Client: The target is a protein-disulfide reductase from Oomycota, with this sequence: MALHALLGAEIQTKAGIVPTADALANKKVVGIYFSAHWCPPCRAFTPLLSTFYEDLVEDFDDMELIFVSSDKEVAGFNEYWAEMPFPALPFVHRELKASLSAQFGVEFIPTLVFVDADGNVLTKDGVKLINSVRGRADLLRKELFK

The starting design is an 86-residue minibinder: QRPPLLPEEEKNAVLNRWFNEAMALWKKLEANLEDPEKRKELAAEAEAKLAIVEAEFEIMKERVDDMFLLKSYFNSAKDIFELVMQ

The two are predicted to dock like this:
Amino acid sequence: MALHALLGAEIQTKAGIVPTADALANKKVVGIYFSAHWCPPCRAFTPLLSTFYEDLVEDFDDMELIFVSSDKEVAGFNEYWAEMPFPALPFVHRELKASLSAQFGVEFIPTLVFVDADGNVLTKDGVKLINSVRGRADLLRKELFK
Amino acid sequence: QRPPLLPEEEKNAVLNRWFNEAMALWKKLEANLEDPEKRKELAAEAEAKLAIVEAEFEIMKERVDDMFLLKSYFNSAKDIFELVMQ
Repeated sequence: MALHALLGAEIQTKAGIVPTADALANKKVVGIYFSAHWCPPCRAFTPLLSTFYEDLVEDFDDMELIFVSSDKEVAGFNEYWAEMPFPALPFVHRELKASLSAQFGVEFIPTLVFVDADGNVLTKDGVKLINSVRGRADLLRKELFK
Repeated sequence: QRPPLLPEEEKNAVLNRWFNEAMALWKKLEANLEDPEKRKELAAEAEAKLAIVEAEFEIMKERVDDMFLLKSYFNSAKDIFELVMQ
């Protein structure tokens, strides 16, 4: 499934809302991060993910993360996303968030799903993977770029 | 017949205990990465605690109405315990 069919037409970046095709151009692996500000396990995980993402993008330009919020209101989304260095699915797209959750069988958060450039699932256990590699980009890439 | 739902404070105490105990073992693992005997002890403790959490999860399914919240805490704790067991 093409990534724009999966994630919709637009992505919210720190520089503004842009077409999904532009946001994901040349990305070979995309992490879809289901999370919410009200969730204590999510708030414990997000700093780890964020620090690792910042290290990854210094050396590699072929991966991206997209935050998909399970927050109940846009204010919670805004507060939480302000703490993250990666793009998000615009909060207004609640039906798309529900479709993504159903498609990937997301029944709990935090959940991190890695897909390839064609939208094929590489793993649904991304949170466990991130925790297990303990900041080692080589180990993460070995698992995701097999 | 379904038992009554737990009061909010009791629900939160159980859910937070699952996560806090998992995190406590994770921190002990991080402090003892170079000690094979301590790692073996922590792995055994994690296995025992996970079994208790799994049993409590089955009970909590009948006592909590927000299954998304319940599963979020359960799976977070389970994943951490399993990492300690590796």

What site does it cover?

Consultant: It lies across the target's W38, P40, P41 and A44 and the loop from E107 to I109, reaching a polar stretch from K128 to R134. Every effect on binding discussed here, like every structure, is computed rather than measured. Each trial edits the best design so far, called the reference, and is compared with it.

Client: The first trial is L83D in helix 3, where the leucine rests against the target's K128, N131 and S132. Is the design a worse binder afterward?

Consultant: Yes, it is predicted to bind worse. The variant cannot be placed reliably, so its contacts are unknown. A short, charged aspartate may be a poor substitute for leucine's nonpolar bulk.

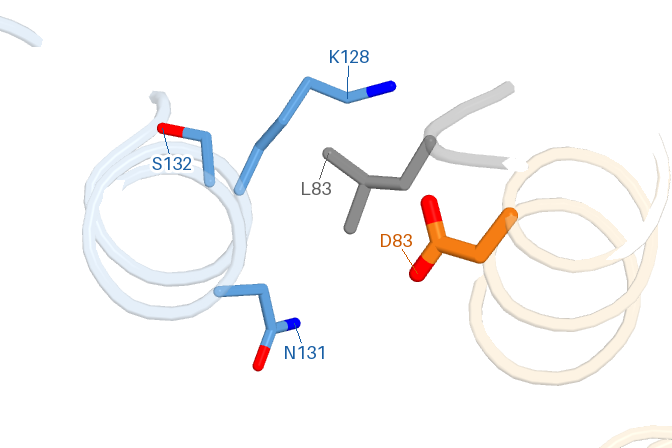
L83D is shown with the old side chain in gray, the new one in orange, and target residues K128, N131 and S132 in blue. Here and below, any dashes link polar atoms that lie close in one sampled model; a bond that most other predictions lack is treated as absent in the text.

Client: E82R replaces a helix 3 glutamate that forms a salt bridge with the target's K128. What is the expected outcome?

Consultant: Binding is likely impaired relative to the reference. No dependable pose emerges, but reversing the charge plausibly turns attraction to that lysine into repulsion.

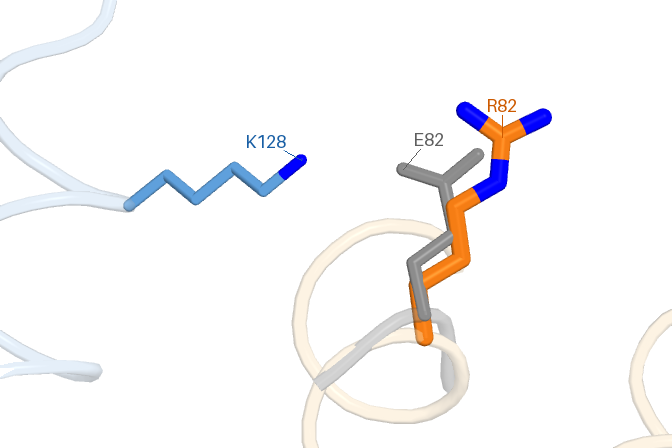
E82R is shown with the target's K128.

Client: Y73T changes a helix 3 tyrosine lying against the target's P40 and P41. Does it weaken or strengthen the association?

Consultant: It weakens it greatly in the prediction, leaving the pose uncertain. Aromatic rings stack well on prolines, and threonine is probably too short to cover them.

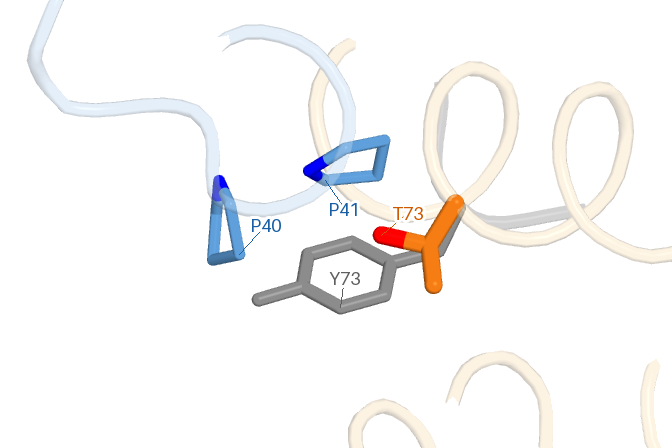
Y73T is shown with the target's P40 and P41.

Client: F68S replaces a helix 3 ring touching the target's W38, E107, F108 and I109. Is this a worse binder than the reference?

Consultant: No, predicted binding is about the same, and the reference stays. The serine only grazes W38. The binder's K71 loses its salt bridge to the target's E107, and its S72 stops packing against F108 and I109, while its E30 gains contact with the target's R134. The contacts do not readily explain why these losses cost so little.

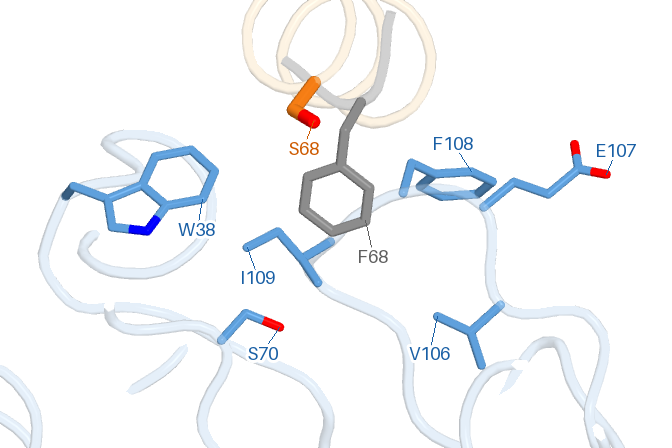
F68S is shown with the target's W38, S70 and V106 to I109.

Client: The next trial pairs L33F, at a loop leucine that brushes the target's R134, with E82N, at the salt bridge to the target's K128. What should I expect?

Consultant: Likely poorer binding than the reference, with no trustworthy pose. Loss of the negative charge would fit the E82R result, but the two edits cannot be separated.

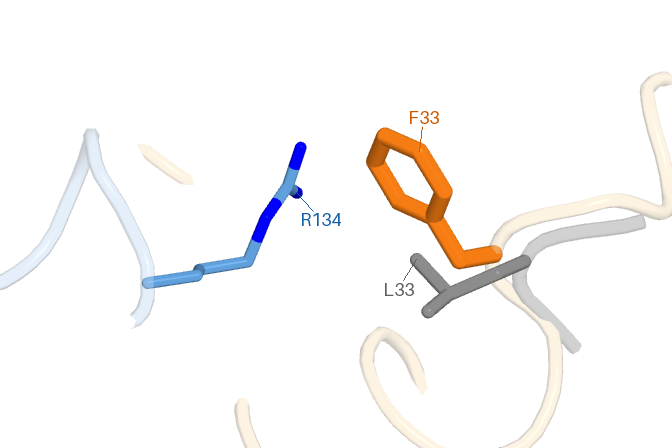
L33F is shown with the target's R134.

Client: L69F changes a helix 3 leucine on the target's W38, and comes with L83T, at the leucine on the target's K128, N131 and S132. Do they weaken or strengthen binding?

Consultant: They are predicted to weaken it, and the binder's placement is unresolved. Phenylalanine might crowd W38, or threonine might pack less well than leucine; either edit could be responsible.

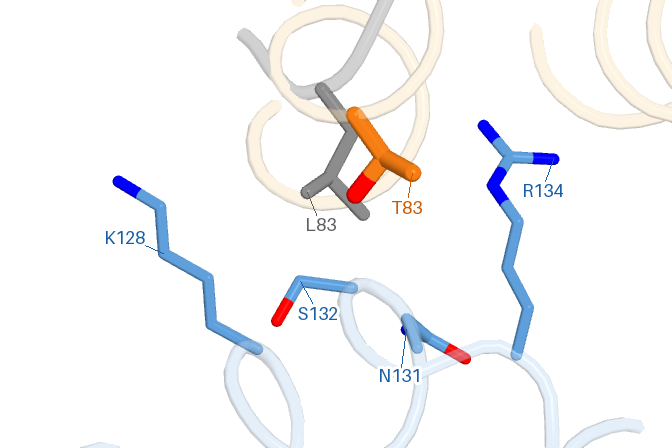
L83T is shown with the target's K128, N131, S132 and R134.

Client: L29H alters a helix 1 leucine that just reaches the target's R134. Does the design bind worse?

Consultant: No, it is predicted to bind better and becomes the reference. The histidine forms a hydrogen bond with R134, while the binder's W26 loses its packing on that arginine. An uncharged histidine can accept a hydrogen bond, as leucine cannot, which probably explains the gain.

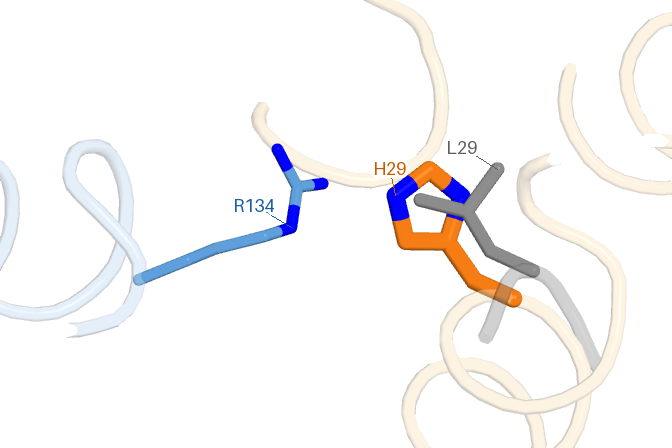
L29H is shown with the target's R134.

Client: W26R replaces that helix 1 tryptophan, now only skimming the target's N131 and R134. What is the expected result?

Consultant: Binding is likely much improved, and the edit is carried forward. The arginine hydrogen-bonds to N131, suggesting that a long polar side chain suits this patch better than a bulky ring. The gain comes despite apparent costs: the binder's R39 sits near the like-charged target R134, its E30 loses a salt bridge to that residue, and its L83 leaves the target's K128 and S132.

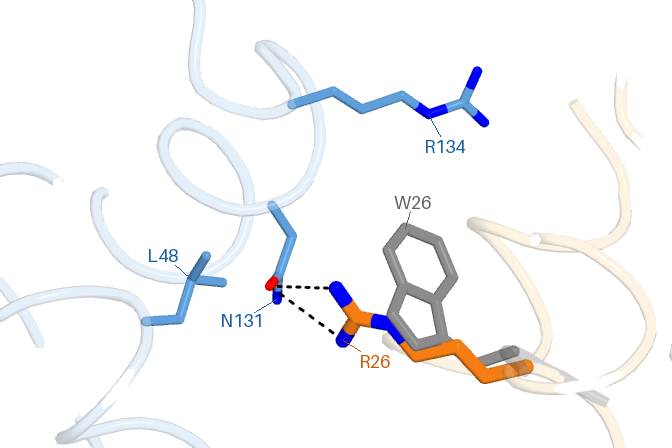
W26R is shown with the target's L48, N131 and R134.

Client: A31E in helix 1 comes with M85Q in helix 3. Neither old residue touches the target consistently. Is the association weakened or strengthened?

Consultant: Strengthened, according to the prediction, so both edits join the reference. Neither new residue makes a lasting target contact. The binder's R39 is no longer close to the target's R134, which may ease repulsion, but that explanation is indirect and credits neither edit alone.

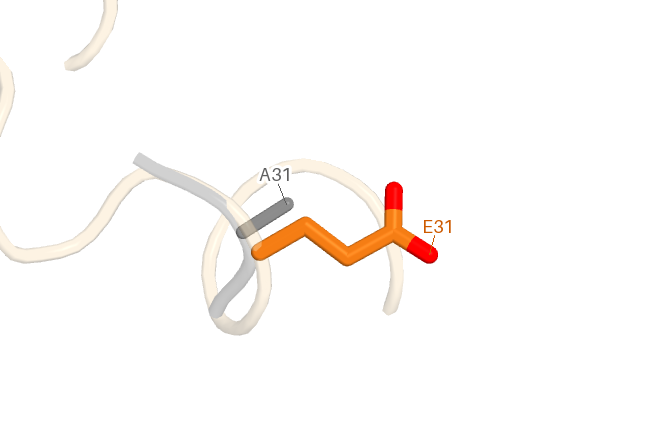
A31E is shown with no target residue near enough to draw.

Client: R26W puts tryptophan back in place of the arginine bonded to the target's N131. Is that a worse binder?

Consultant: Yes, its modelled binding is worse, so R26 stays. The tryptophan only brushes the target's N131 and R134. The binder's E30 and L83 regain their earlier contacts, but its M23 leaves the target's A44 and its D79 loses a salt bridge to the target's K128. Arginine may therefore help both through its own bond and through how the helices settle.

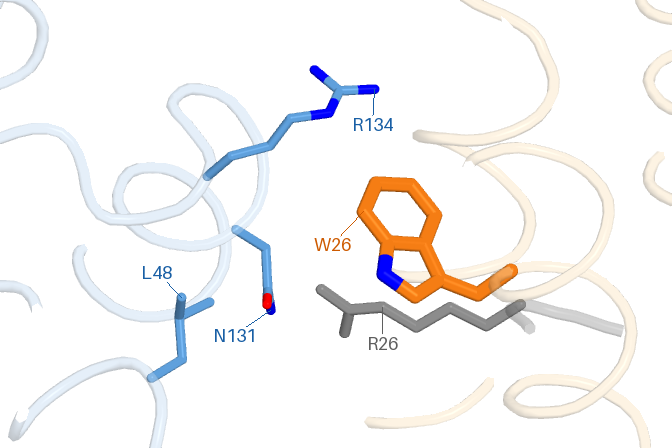
R26W is shown with the target's L48, N131 and R134.

Client: P3H changes a loop proline with no stable target contact, and N75H a helix 3 asparagine against the target's F108. What is expected of the pair?

Consultant: Binding is likely comparable to the reference, and neither is kept. The binder's H3 makes no regular contact, while H75 still meets F108, so the interface appears little changed.

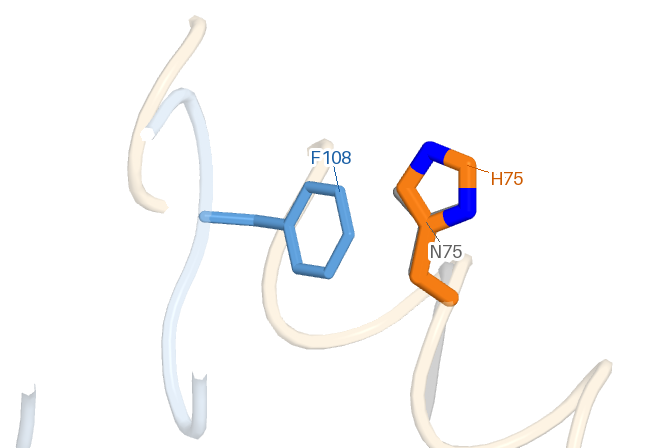
N75H is shown with the target's F108.

Client: N75Y changes that same asparagine on the target's F108. Does it weaken or strengthen the association?

Consultant: It is predicted to do neither. Tyrosine also rests on F108, but the added ring seems to bring no advantage, and the asparagine stays.

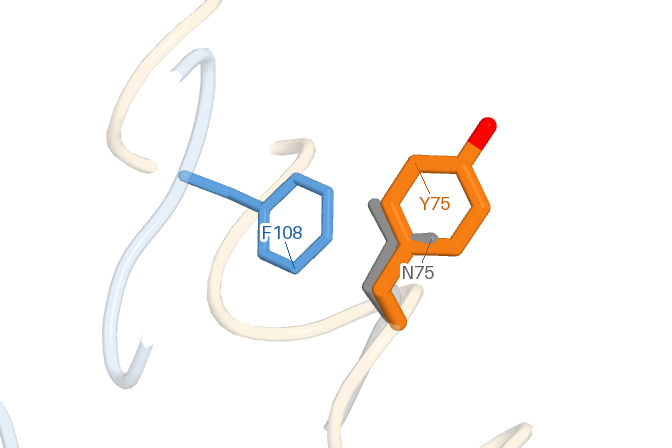
N75Y is shown with the target's F108.

Client: S72D replaces a helix 3 serine that nestles against the target's F108 and I109 and hydrogen-bonds to the I109 backbone. Does the variant bind worse?

Consultant: Yes, far worse in the prediction, with no reliable pose. Aspartate probably disrupts the backbone bond and forces a charge into a snug, largely nonpolar spot.

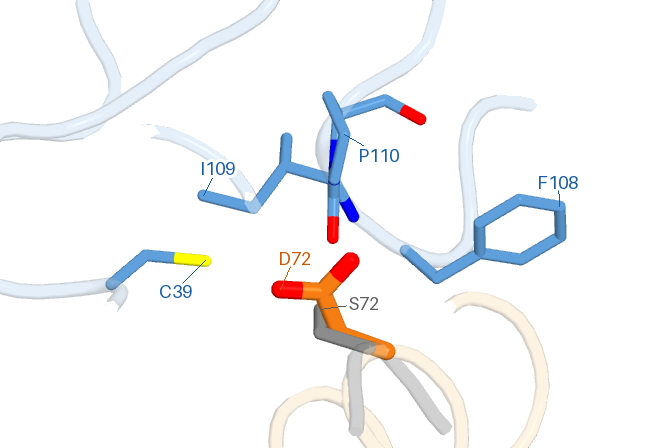
S72D, laid onto the earlier design's pose, is shown with the target's C39, F108, I109 and P110.

Client: F68W and L69M come together. In the reference, the phenylalanine touches the target's W38, S70, E107, F108 and I109, and the leucine touches W38. What outcome is expected?

Consultant: Binding is likely severely impaired. The new tryptophan trades the target's S70 for V106 and keeps the other contacts, while the methionine hardly reaches W38. The larger ring may fit awkwardly, or the lost leucine packing may matter; this trial cannot distinguish them.

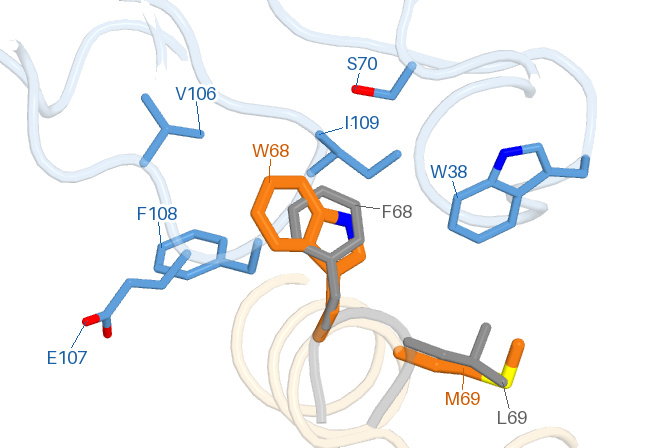
F68W and L69M are shown with the target's W38, S70 and V106 to I109.

Client: Y73H changes the tyrosine over the target's P40 and P41. Is the association weaker or stronger?

Consultant: Much weaker, as computed. Histidine keeps P41 but loses P40. Together with Y73T, this suggests that the position needs a ring large enough to span both prolines.

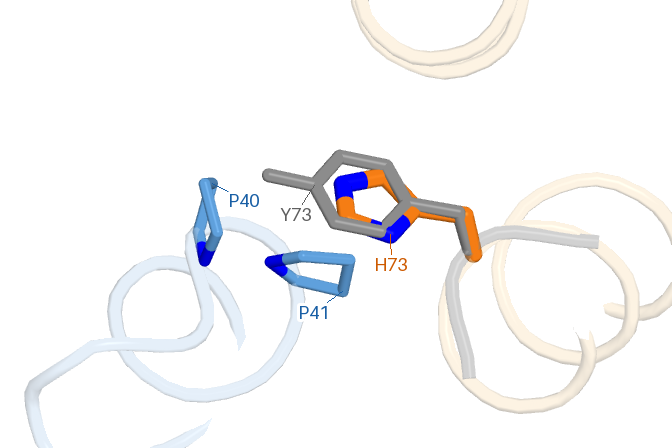
Y73H is shown with the target's P40 and P41.

Client: F19E replaces a helix 1 phenylalanine covering the target's P40, P41 and A44. Is it a worse binder than the reference?

Consultant: Yes, it is expected to bind worse. Glutamate retains only P41, and its charge probably suits this nonpolar patch poorly.

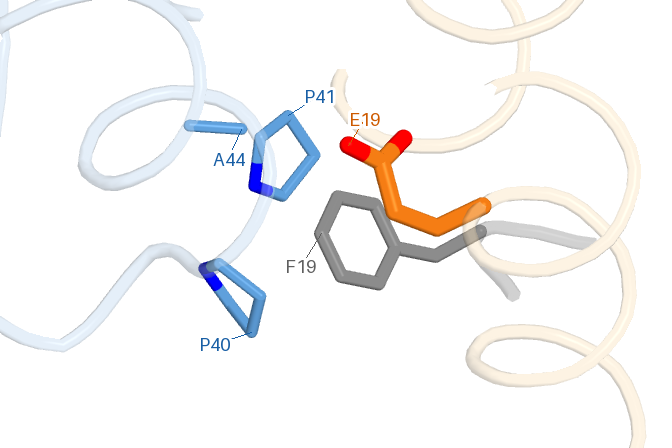
F19E is shown with the target's P40, P41 and A44.

Client: N75V puts valine in place of the asparagine on the target's F108. What is the prediction?

Consultant: Binding is likely similar to the reference, which stays. Valine touches F108 too, so this contact seems fairly indifferent to side-chain chemistry.

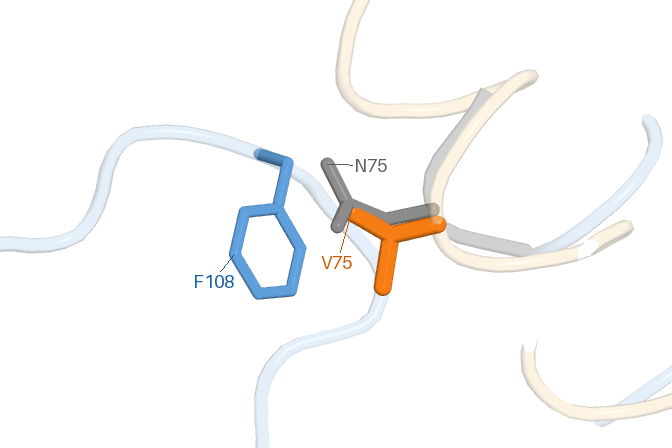
N75V is shown with the target's F108.

Client: F19Y changes the ring on the target's P40, P41 and A44, and F68R the ring on its W38, S70 and E107 to I109. Together, do they weaken or strengthen binding?

Consultant: They are predicted to weaken it sharply, and no pose can be trusted. Burying a new hydroxyl or a charge could be costly, but neither edit is isolated.

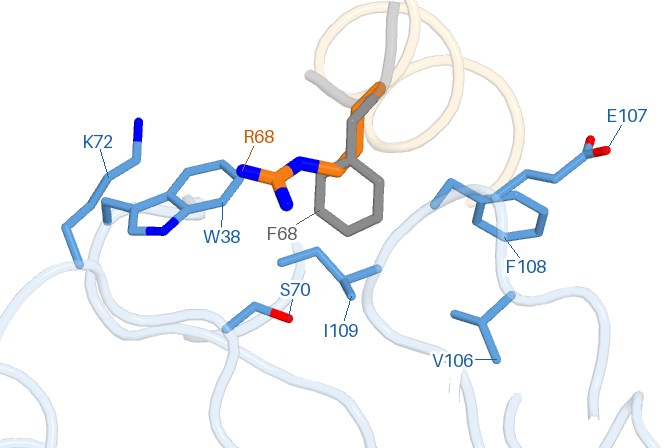
F68R is shown with target residues including W38, E107, F108 and I109.

Client: Which design comes out best overall?

Consultant: The one carrying W26R, L29H, A31E and M85Q, which has a confidently modelled interface and is predicted to bind far better than the start: QRPPLLPEEEKNAVLNRWFNEAMALRKKHEENLEDPEKRKELAAEAEAKLAIVEAEFEIMKERVDDMFLLKSYFNSAKDIFELVQQ

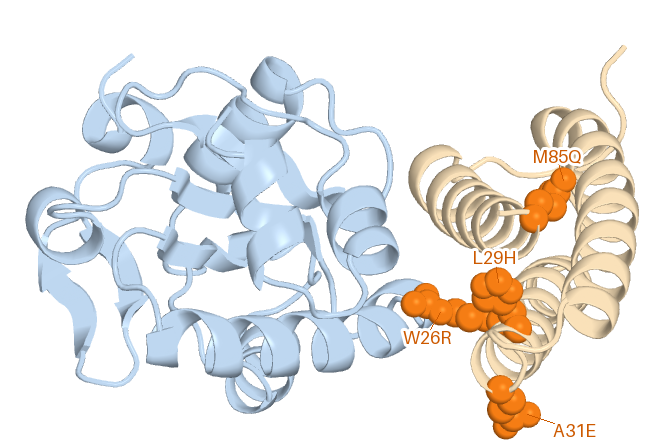
The final complex is shown with the target in pale blue, the binder in pale orange, and side chains that differ from the start as orange spheres.

Client: So what does this target want from a binder?

Consultant: The predictions favor a largely nonpolar core with hydrogen bonds at its edge. In the core, the binder's aromatic F19 and Y73 cover the target's P40 and P41, and its small, neutral S72 bonds to the target's I109 backbone. At the edge, the binder's long donor R26 reaches the target's N131, and its H29 partners the target's R134. Its E31 and Q85 are favored as a pair, without steady contact.

The binder's F68 and L69 cover the target's W38. Serine is tolerated at 68 in the starting design, so broad contact does not prove a residue essential, although every paired edit involving 68 or 69 fares worse. The binder's K71 and D79 complement the target's E107 and K128, but no trial edits them. Binder position 75 accepts varied side chains without gain.

On the binder, the predictions argue against shrinking the side chain at 73, placing acids at 19, 72 or 83, reversing the charge at 82, and returning to tryptophan at 26.